# Nanobody mutations at an acidic edge of ribosomal protein bL21

A proline in a loop rich in acidic residues marks the binding site on the target, large ribosomal subunit protein bL21. All structures and binding changes in this ranked series of variants come from computation, and none was checked by experiment.

Target sequence: MYALVEIKGKQYKAEKGALLTVDRLDTPEGQELEFDSVLLTSDGEKVSVGTPYVDGVKVKVSVEGEEKGDKVTIFKFKKRKAYRKRQGHRQKYSSIRVTDIIGA

Starting nanobody: EVQLVESGGGLVQPGGSLRLSCAASGFSFSNNYMSWVRQAPGKGLEWIGRISYEGNPAYNPSLKSLVTISRDNSKNTLYLQMNSLRAEDTATYYCAKDTIIIGRGRPAYVPGYWGQGTTVTVSS

This is the structural model for those sequences.
Amino acid sequence: MYALVEIKGKQYKAEKGALLTVDRLDTPEGQELEFDSVLLTSDGEKVSVGTPYVDGVKVKVSVEGEEKGDKVTIFKFKKRKAYRKRQGHRQKYSSIRVTDIIGA
Amino acid sequence: EVQLVESGGGLVQPGGSLRLSCAASGFSFSNNYMSWVRQAPGKGLEWIGRISYEGNPAYNPSLKSLVTISRDNSKNTLYLQMNSLRAEDTATYYCAKDTIIIGRGRPAYVPGYWGQGTTVTVSS
Repeated sequence: MYALVEIKGKQYKAEKGALLTVDRLDTPEGQELEFDSVLLTSDGEKVSVGTPYVDGVKVKVSVEGEEKGDKVTIFKFKKRKAYRKRQGHRQKYSSIRVTDIIGA
Repeated sequence: EVQLVESGGGLVQPGGSLRLSCAASGFSFSNNYMSWVRQAPGKGLEWIGRISYEGNPAYNPSLKSLVTISRDNSKNTLYLQMNSLRAEDTATYYCAKDTIIIGRGRPAYVPGYWGQGTTVTVSS
């Protein structure tokens, strides 16, 4: 059993017990979350596809921590240097554990 | 493993005050939104309010003048202070650990795990 869940514009395969690394959520460790943005579900035999979301299905997760990505330097803006202040950027991520897929 | 134990219920006269407590264990209390909900005999559930991790409450507008929600994260305890109690405030009062539903729109905060409740009776 898995679900495809949309989190901050990105898609993730959710299976019970899976650890997902997603763009940072503003939710502290230990707070329970349920995502209702489920795009499809599969039980290995039958696939339910949403339009765009599957009604009645939620992905239950627990926030386990926060991670930082590698520091990046942007090289694409050669036209002009409108924002020279940025020294570097680390994308922040949340680690979330899928605890259940409800309603599937 | 999650346990929520309400206490402080009992018989109180109209116009009286009562403070309910909820002892929490089995989860990170200080990192969770918490709610109070009540159910009068023979009636549906009525949400009283919630409180954020930082202690910022939000209340059901119809009850806002009667109740105050607070928390003590060092004691893993949630509180409900009720004043000027009336017979219609007779109910079972439940402490709840909230879950947050997100994805399609603004977050919704809903009671997720419930305690067993404590009964408050307001009677002459």

The nanobody's CDR1 and CDR2 loops meet that proline, target Pro28. In CDR3, binder Ile100 and Ile102 pair backbone to backbone with target Glu32, Glu34 and Asp36, like a neighbouring strand in a sheet. The starting design is the first running best.

## Trial 1: Asn31Tyr and Ile102Glu

Q: What do Asn31Tyr in CDR1 and Ile102Glu in CDR3 do?

A: Predicted binding is far weaker, with no reliable bound arrangement. Asn31 had touched target Pro28 and hydrogen-bonded to the Glu29 backbone, while Ile102 lay against target Phe35. Glutamate probably suits that hydrophobic spot poorly, but either mutation could be responsible.

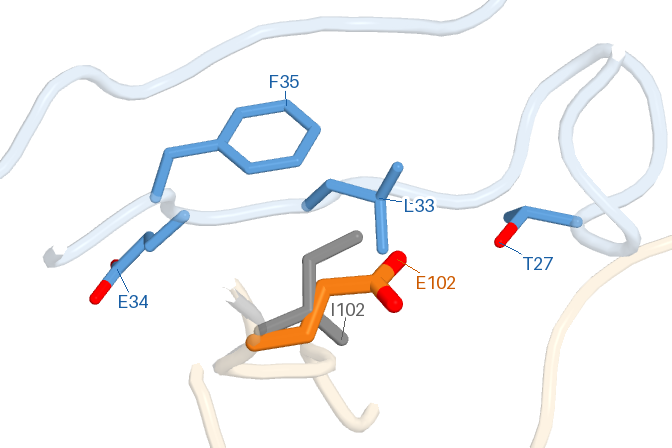
Ile102Glu, with the old side chain gray, the new one orange, and target Thr27, Leu33, Glu34 and Phe35 blue. These views use one predicted model apiece and draw its polar contacts as dashes; the text follows the consensus of the predictions, so the two can differ.

## Trial 2: Asp98Leu and Gly112Ser

Q: How do Asp98Leu and Gly112Ser, both in CDR3, fare?

A: They are predicted to boost binding greatly and enter the running best. Position 98 keeps its backbone hydrogen bond to target Gln31, and Ser112 adds a bond to target Glu32. Both that bond and the removal of a negative charge near an acidic surface may help.

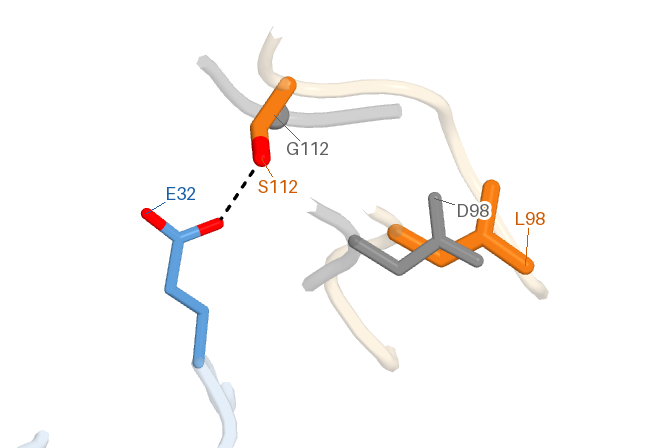
Asp98Leu and Gly112Ser with target Glu32.

## Trial 3: Tyr53Phe and Leu98His

Q: What follows from Tyr53Phe in CDR2 together with Leu98His?

A: Predicted binding becomes much weaker, and the complex cannot be modelled with confidence. Binder Tyr53 had rested on target Pro28 and hydrogen-bonded to the Asp26 backbone. Phenylalanine lacks the hydroxyl for that bond, but its effect cannot be separated from the histidine's.

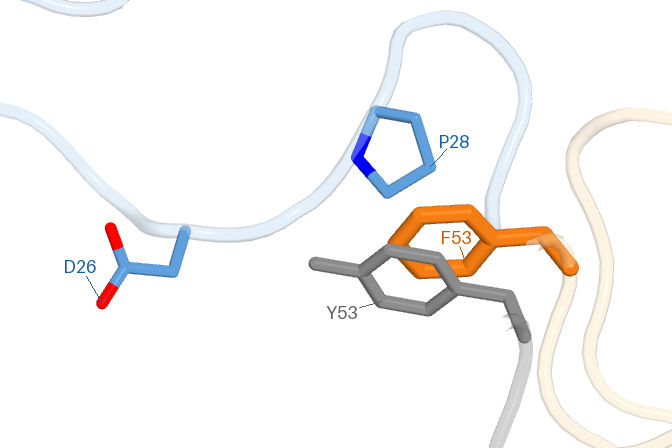
Tyr53Phe with target Asp26 and Pro28.

## Trial 4: Tyr113Asn

Q: Does Tyr113Asn, at the end of CDR3, matter?

A: Predicted binding is about the same, so the running best stands. Tyrosine only grazes target Glu32 and asparagine makes no lasting contact, suggesting a peripheral position.

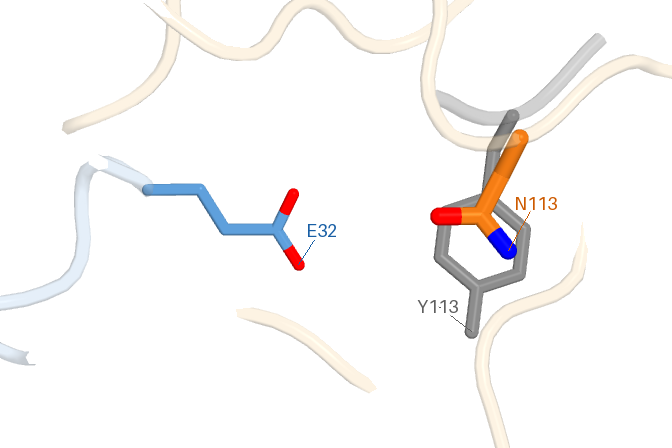
Tyr113Asn with target Glu32.

## Trial 5: Asn32Asp and Tyr113Val

Q: What happens when Asn32Asp in CDR1 accompanies Tyr113Val?

A: The pair is predicted to diminish binding sharply, leaving no dependable placement. Asn32 had hydrogen-bonded to the backbone of target Gly30 and touched Gln31. Aspartate loses the amide donor and adds negative charge, making it the likelier cause, though it is not tested alone.

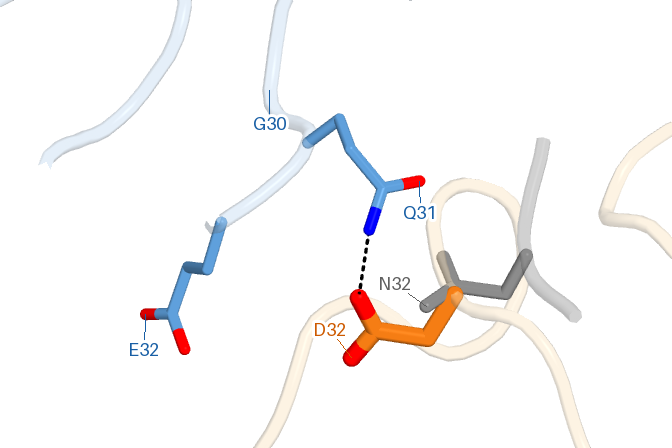
Asn32Asp with target Gly30, Gln31 and Glu32.

## Trial 6: Tyr33Val

Q: What is the effect of Tyr33Val in CDR1?

A: Predicted binding is stronger, and the mutation is carried forward. Either residue bonds to target Gln31 through its own backbone, so direct contacts do not explain the gain. Binder Thr99 now touches target Glu34, hinting that the smaller side chain lets CDR3 settle differently.

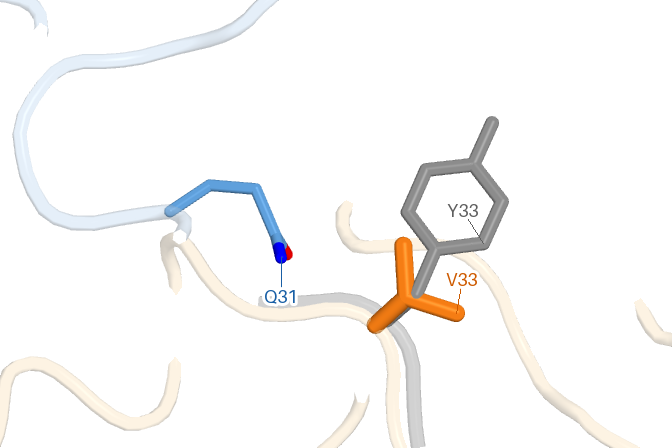
Tyr33Val with target Gln31.

## Trial 7: Ala108Ser and Val110Arg

Q: How does the design respond to Ala108Ser and Val110Arg in CDR3?

A: Together they are predicted to boost binding, and both are kept. Arg110 forms a salt bridge with target Glu34, where valine had no stable contact. Position 108 stays off the target, so the bridge is the more plausible contributor.

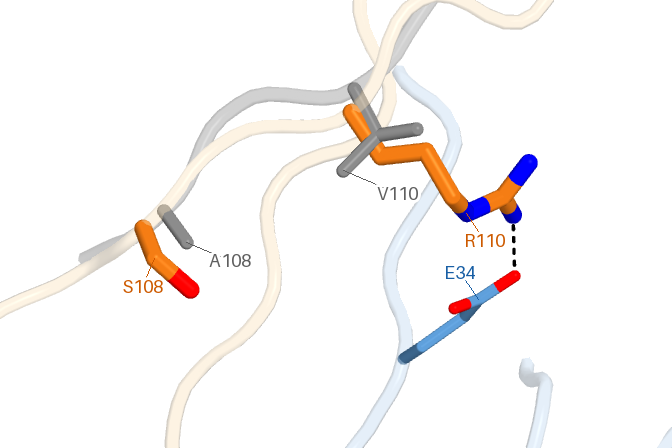
Val110Arg and Ala108Ser with target Glu34.

## Trial 8: Arg104Gly

Q: What does Arg104Gly in CDR3 do?

A: It is predicted to diminish binding. On the target, the arginine had bridged to Asp55, hydrogen-bonded to the Asp36 and Val54 backbones, and leaned on Tyr53. Glycine, having no side chain, merely brushes this patch.

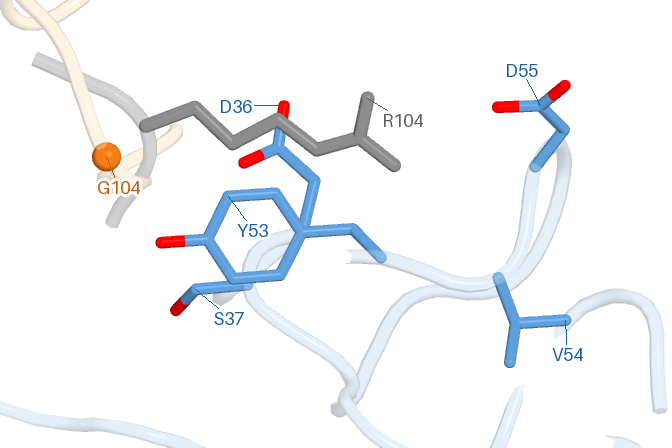
Arg104Gly with target Asp36, Ser37, Tyr53, Val54 and Asp55.

## Trial 9: Tyr53Ser and Leu98Asp

Q: How do Tyr53Ser and Leu98Asp compare with the running best?

A: Predicted binding is weaker. The short serine loses target Asp26 and Pro28, while Asp98 keeps the backbone bond to target Gln31 but restores a negative charge. Either change may contribute.

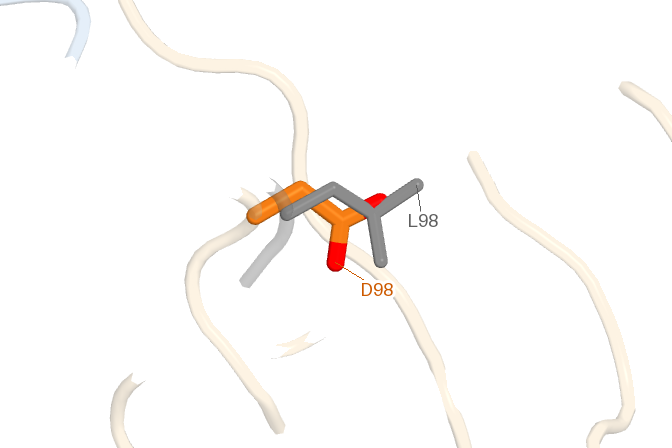
Leu98Asp, with no target residue near enough to be drawn.

## Trial 10: Ile100Tyr

Q: What comes of Ile100Tyr in the paired stretch of CDR3?

A: Predicted binding is far weaker. Backbone pairing survives, but the side chain trades target Gln31 for Thr27 while still touching Leu33. Binder Asn32, Val33 and Leu98 also lose contact with Gln31, suggesting that the bulky ring disturbs the fit around it.

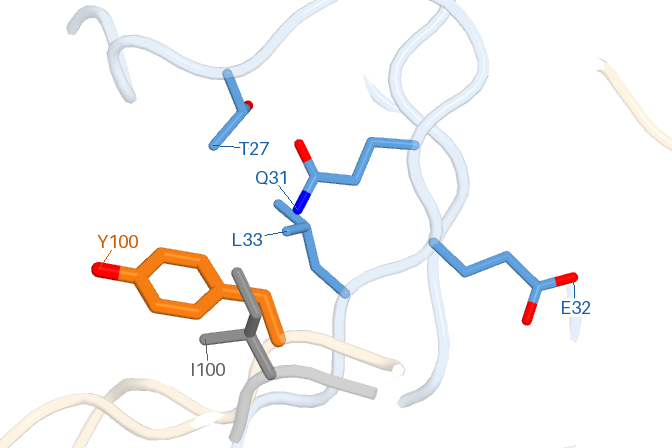
Ile100Tyr with target Thr27, Gln31, Glu32 and Leu33.

## Trial 11: Lys97Ser and Arg110Glu

Q: What do the CDR3 charge changes Lys97Ser and Arg110Glu bring?

A: They leave predicted binding essentially unchanged and are not kept. Salt bridges to target Glu32 and Glu34 disappear, and Glu110 sits near the like-charged Glu34. Its new bridge to target Lys58 may compensate.

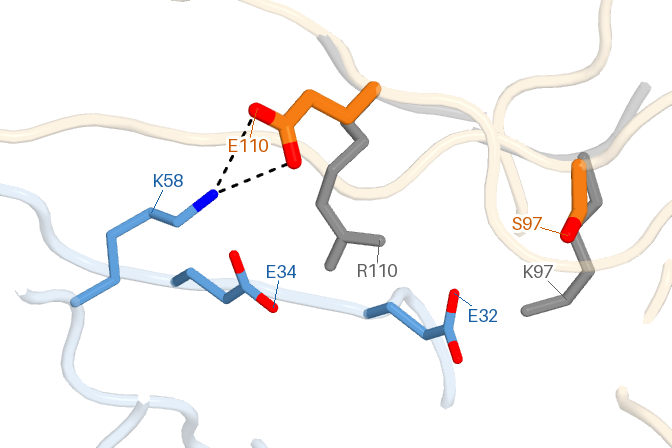
Arg110Glu and Lys97Ser with target Glu32, Glu34 and Lys58.

## Trial 12: Thr99Asn

Q: Does Thr99Asn in CDR3 shift the outcome?

A: Predicted binding holds level, and threonine stays. It lies along target Glu32, Leu33 and Glu34, whereas asparagine concentrates on Glu34 and hydrogen-bonds to it. That gain may be offset by binder Lys97 and Ser112 losing their links to target Glu32.

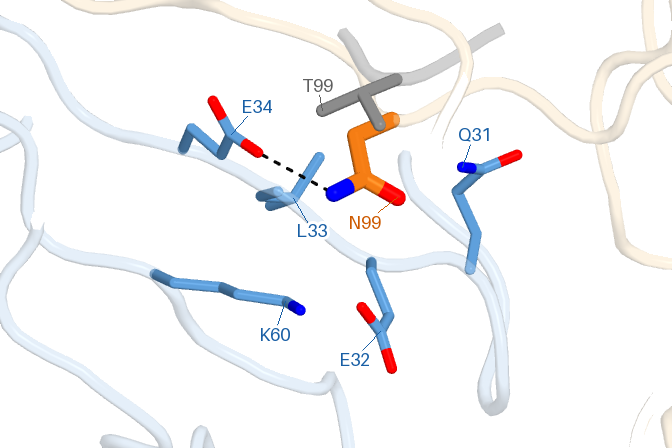
Thr99Asn with target Gln31, Glu32, Leu33, Glu34 and Lys60.

## Trial 13: Asn31Ser and Tyr53Ile

Q: How do Asn31Ser and Tyr53Ile fare together?

A: They are predicted to diminish binding. Ser31 keeps the bond to the target's Glu29 backbone but touches Gly30 instead of Pro28. Ile53 still meets target Pro28 but cannot bond to Asp26. A looser hold on this loop is a reasonable inference.

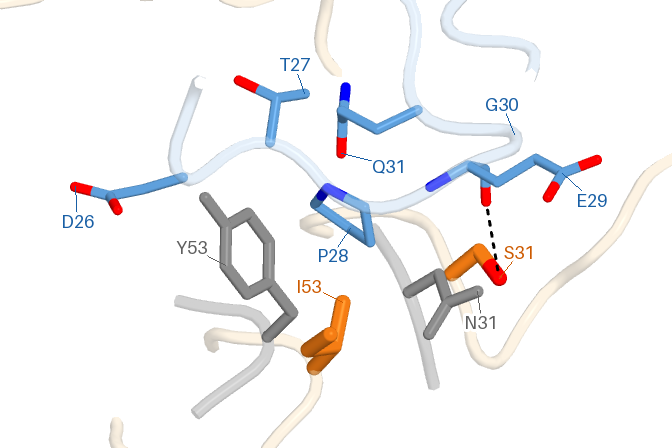
Asn31Ser and Tyr53Ile with the target loop from Asp26 to Gln31.

## Trial 14: Lys97Tyr

Q: What does Lys97Tyr do on its own?

A: Predicted binding is weaker. Tyrosine gives up the salt bridge to target Glu32, instead resting against it and bonding to the Gly30 and Glu32 backbones. Serine also lost the bridge in trial 11 without a net penalty, so ring bulk may matter, although that trial included another mutation.

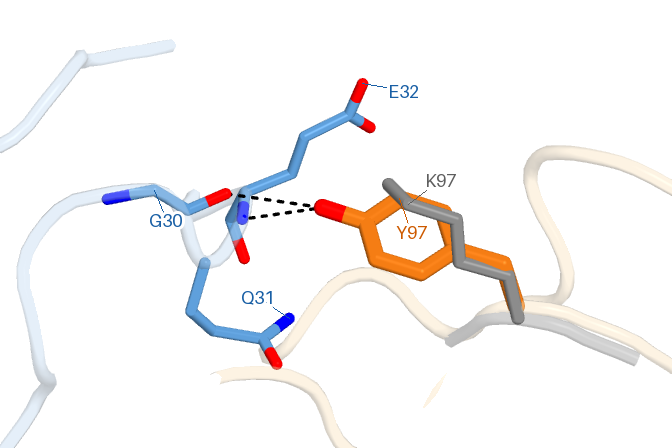
Lys97Tyr with target Gly30, Gln31 and Glu32.

## Trial 15: Lys97Arg and Tyr113Phe

Q: What results from Lys97Arg with Tyr113Phe?

A: There is little change in predicted binding, and neither is adopted. Arginine preserves the salt bridge to target Glu32, and Phe113 gives up only a marginal contact.

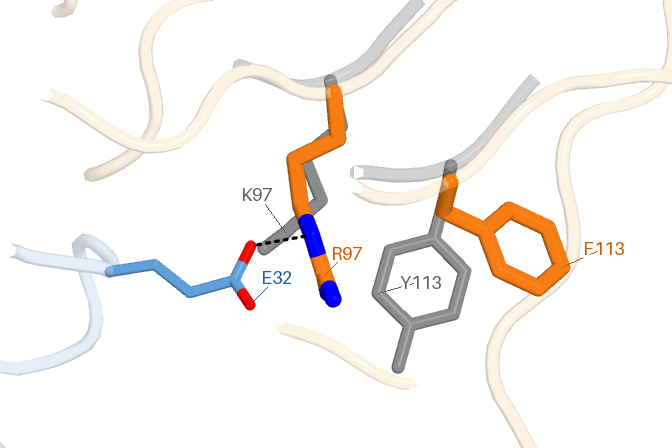
Lys97Arg and Tyr113Phe with target Glu32.

## Trial 16: Ile101His and Gly103Asn

Q: How do Ile101His and Gly103Asn in CDR3 affect the design?

A: They are predicted to diminish binding greatly, and no trustworthy complex emerges. Ile101 had rested against target Asp36 and Lys58, while Gly103 skimmed target Asp36, Ser37 and Tyr53. Lost nonpolar contact or crowding at the glycine could each be responsible.

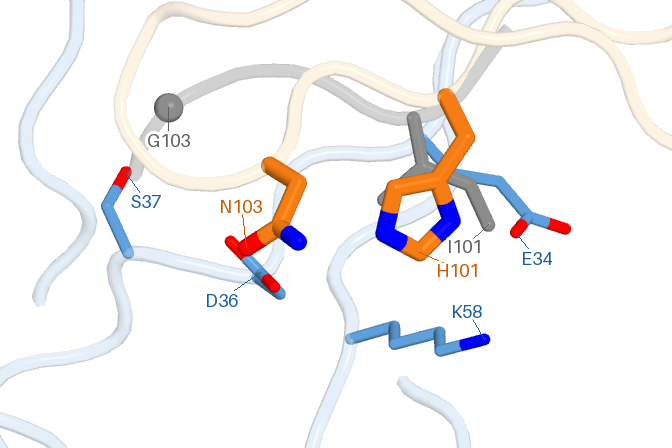
Ile101His and Gly103Asn with target Glu34, Asp36, Ser37 and Lys58.

## The overall best design

The best design is that of trial 7, carrying Tyr33Val, Asp98Leu, Ala108Ser, Val110Arg and Gly112Ser. Its predicted binding is far stronger than the starting nanobody's, and its interface is modelled with confidence.

Final sequence: EVQLVESGGGLVQPGGSLRLSCAASGFSFSNNVMSWVRQAPGKGLEWIGRISYEGNPAYNPSLKSLVTISRDNSKNTLYLQMNSLRAEDTATYYCAKLTIIIGRGRPSYRPSYWGQGTTVTVSS

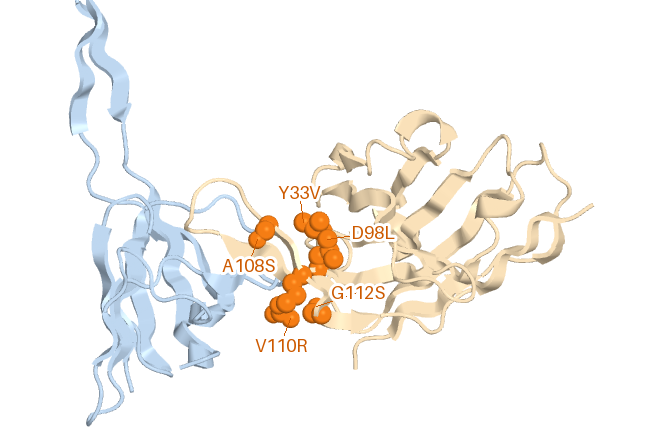
The final complex, with the target pale blue, the binder pale orange, and side chains that differ from the start as orange spheres.

## What this target wants from a binder

The predictions favor a CDR3 that pairs its backbone with target Glu32 to Asp36, with isoleucines at binder positions 100 to 102 and Arg104 reaching target Asp55. Around the target's Pro28 loop, they favor the hydrogen-bonding side chains of binder Asn31, Asn32 and Tyr53, with a compact valine at 33.

They also favor uncharged Leu98, Ser112 bonding to target Glu32, and a salt-bridge partner at 110, although these preferences, like several above, rest on paired mutations. Lysine or arginine suits binder position 97, threonine or asparagine suits 99, and 113 appears permissive.

The changes to avoid are tyrosine at binder position 97 or 100 and removal of the Arg104 side chain. Paired trials also caution against acidic residues at 32, 98 or 102, and against replacing Ile101 and Gly103 together.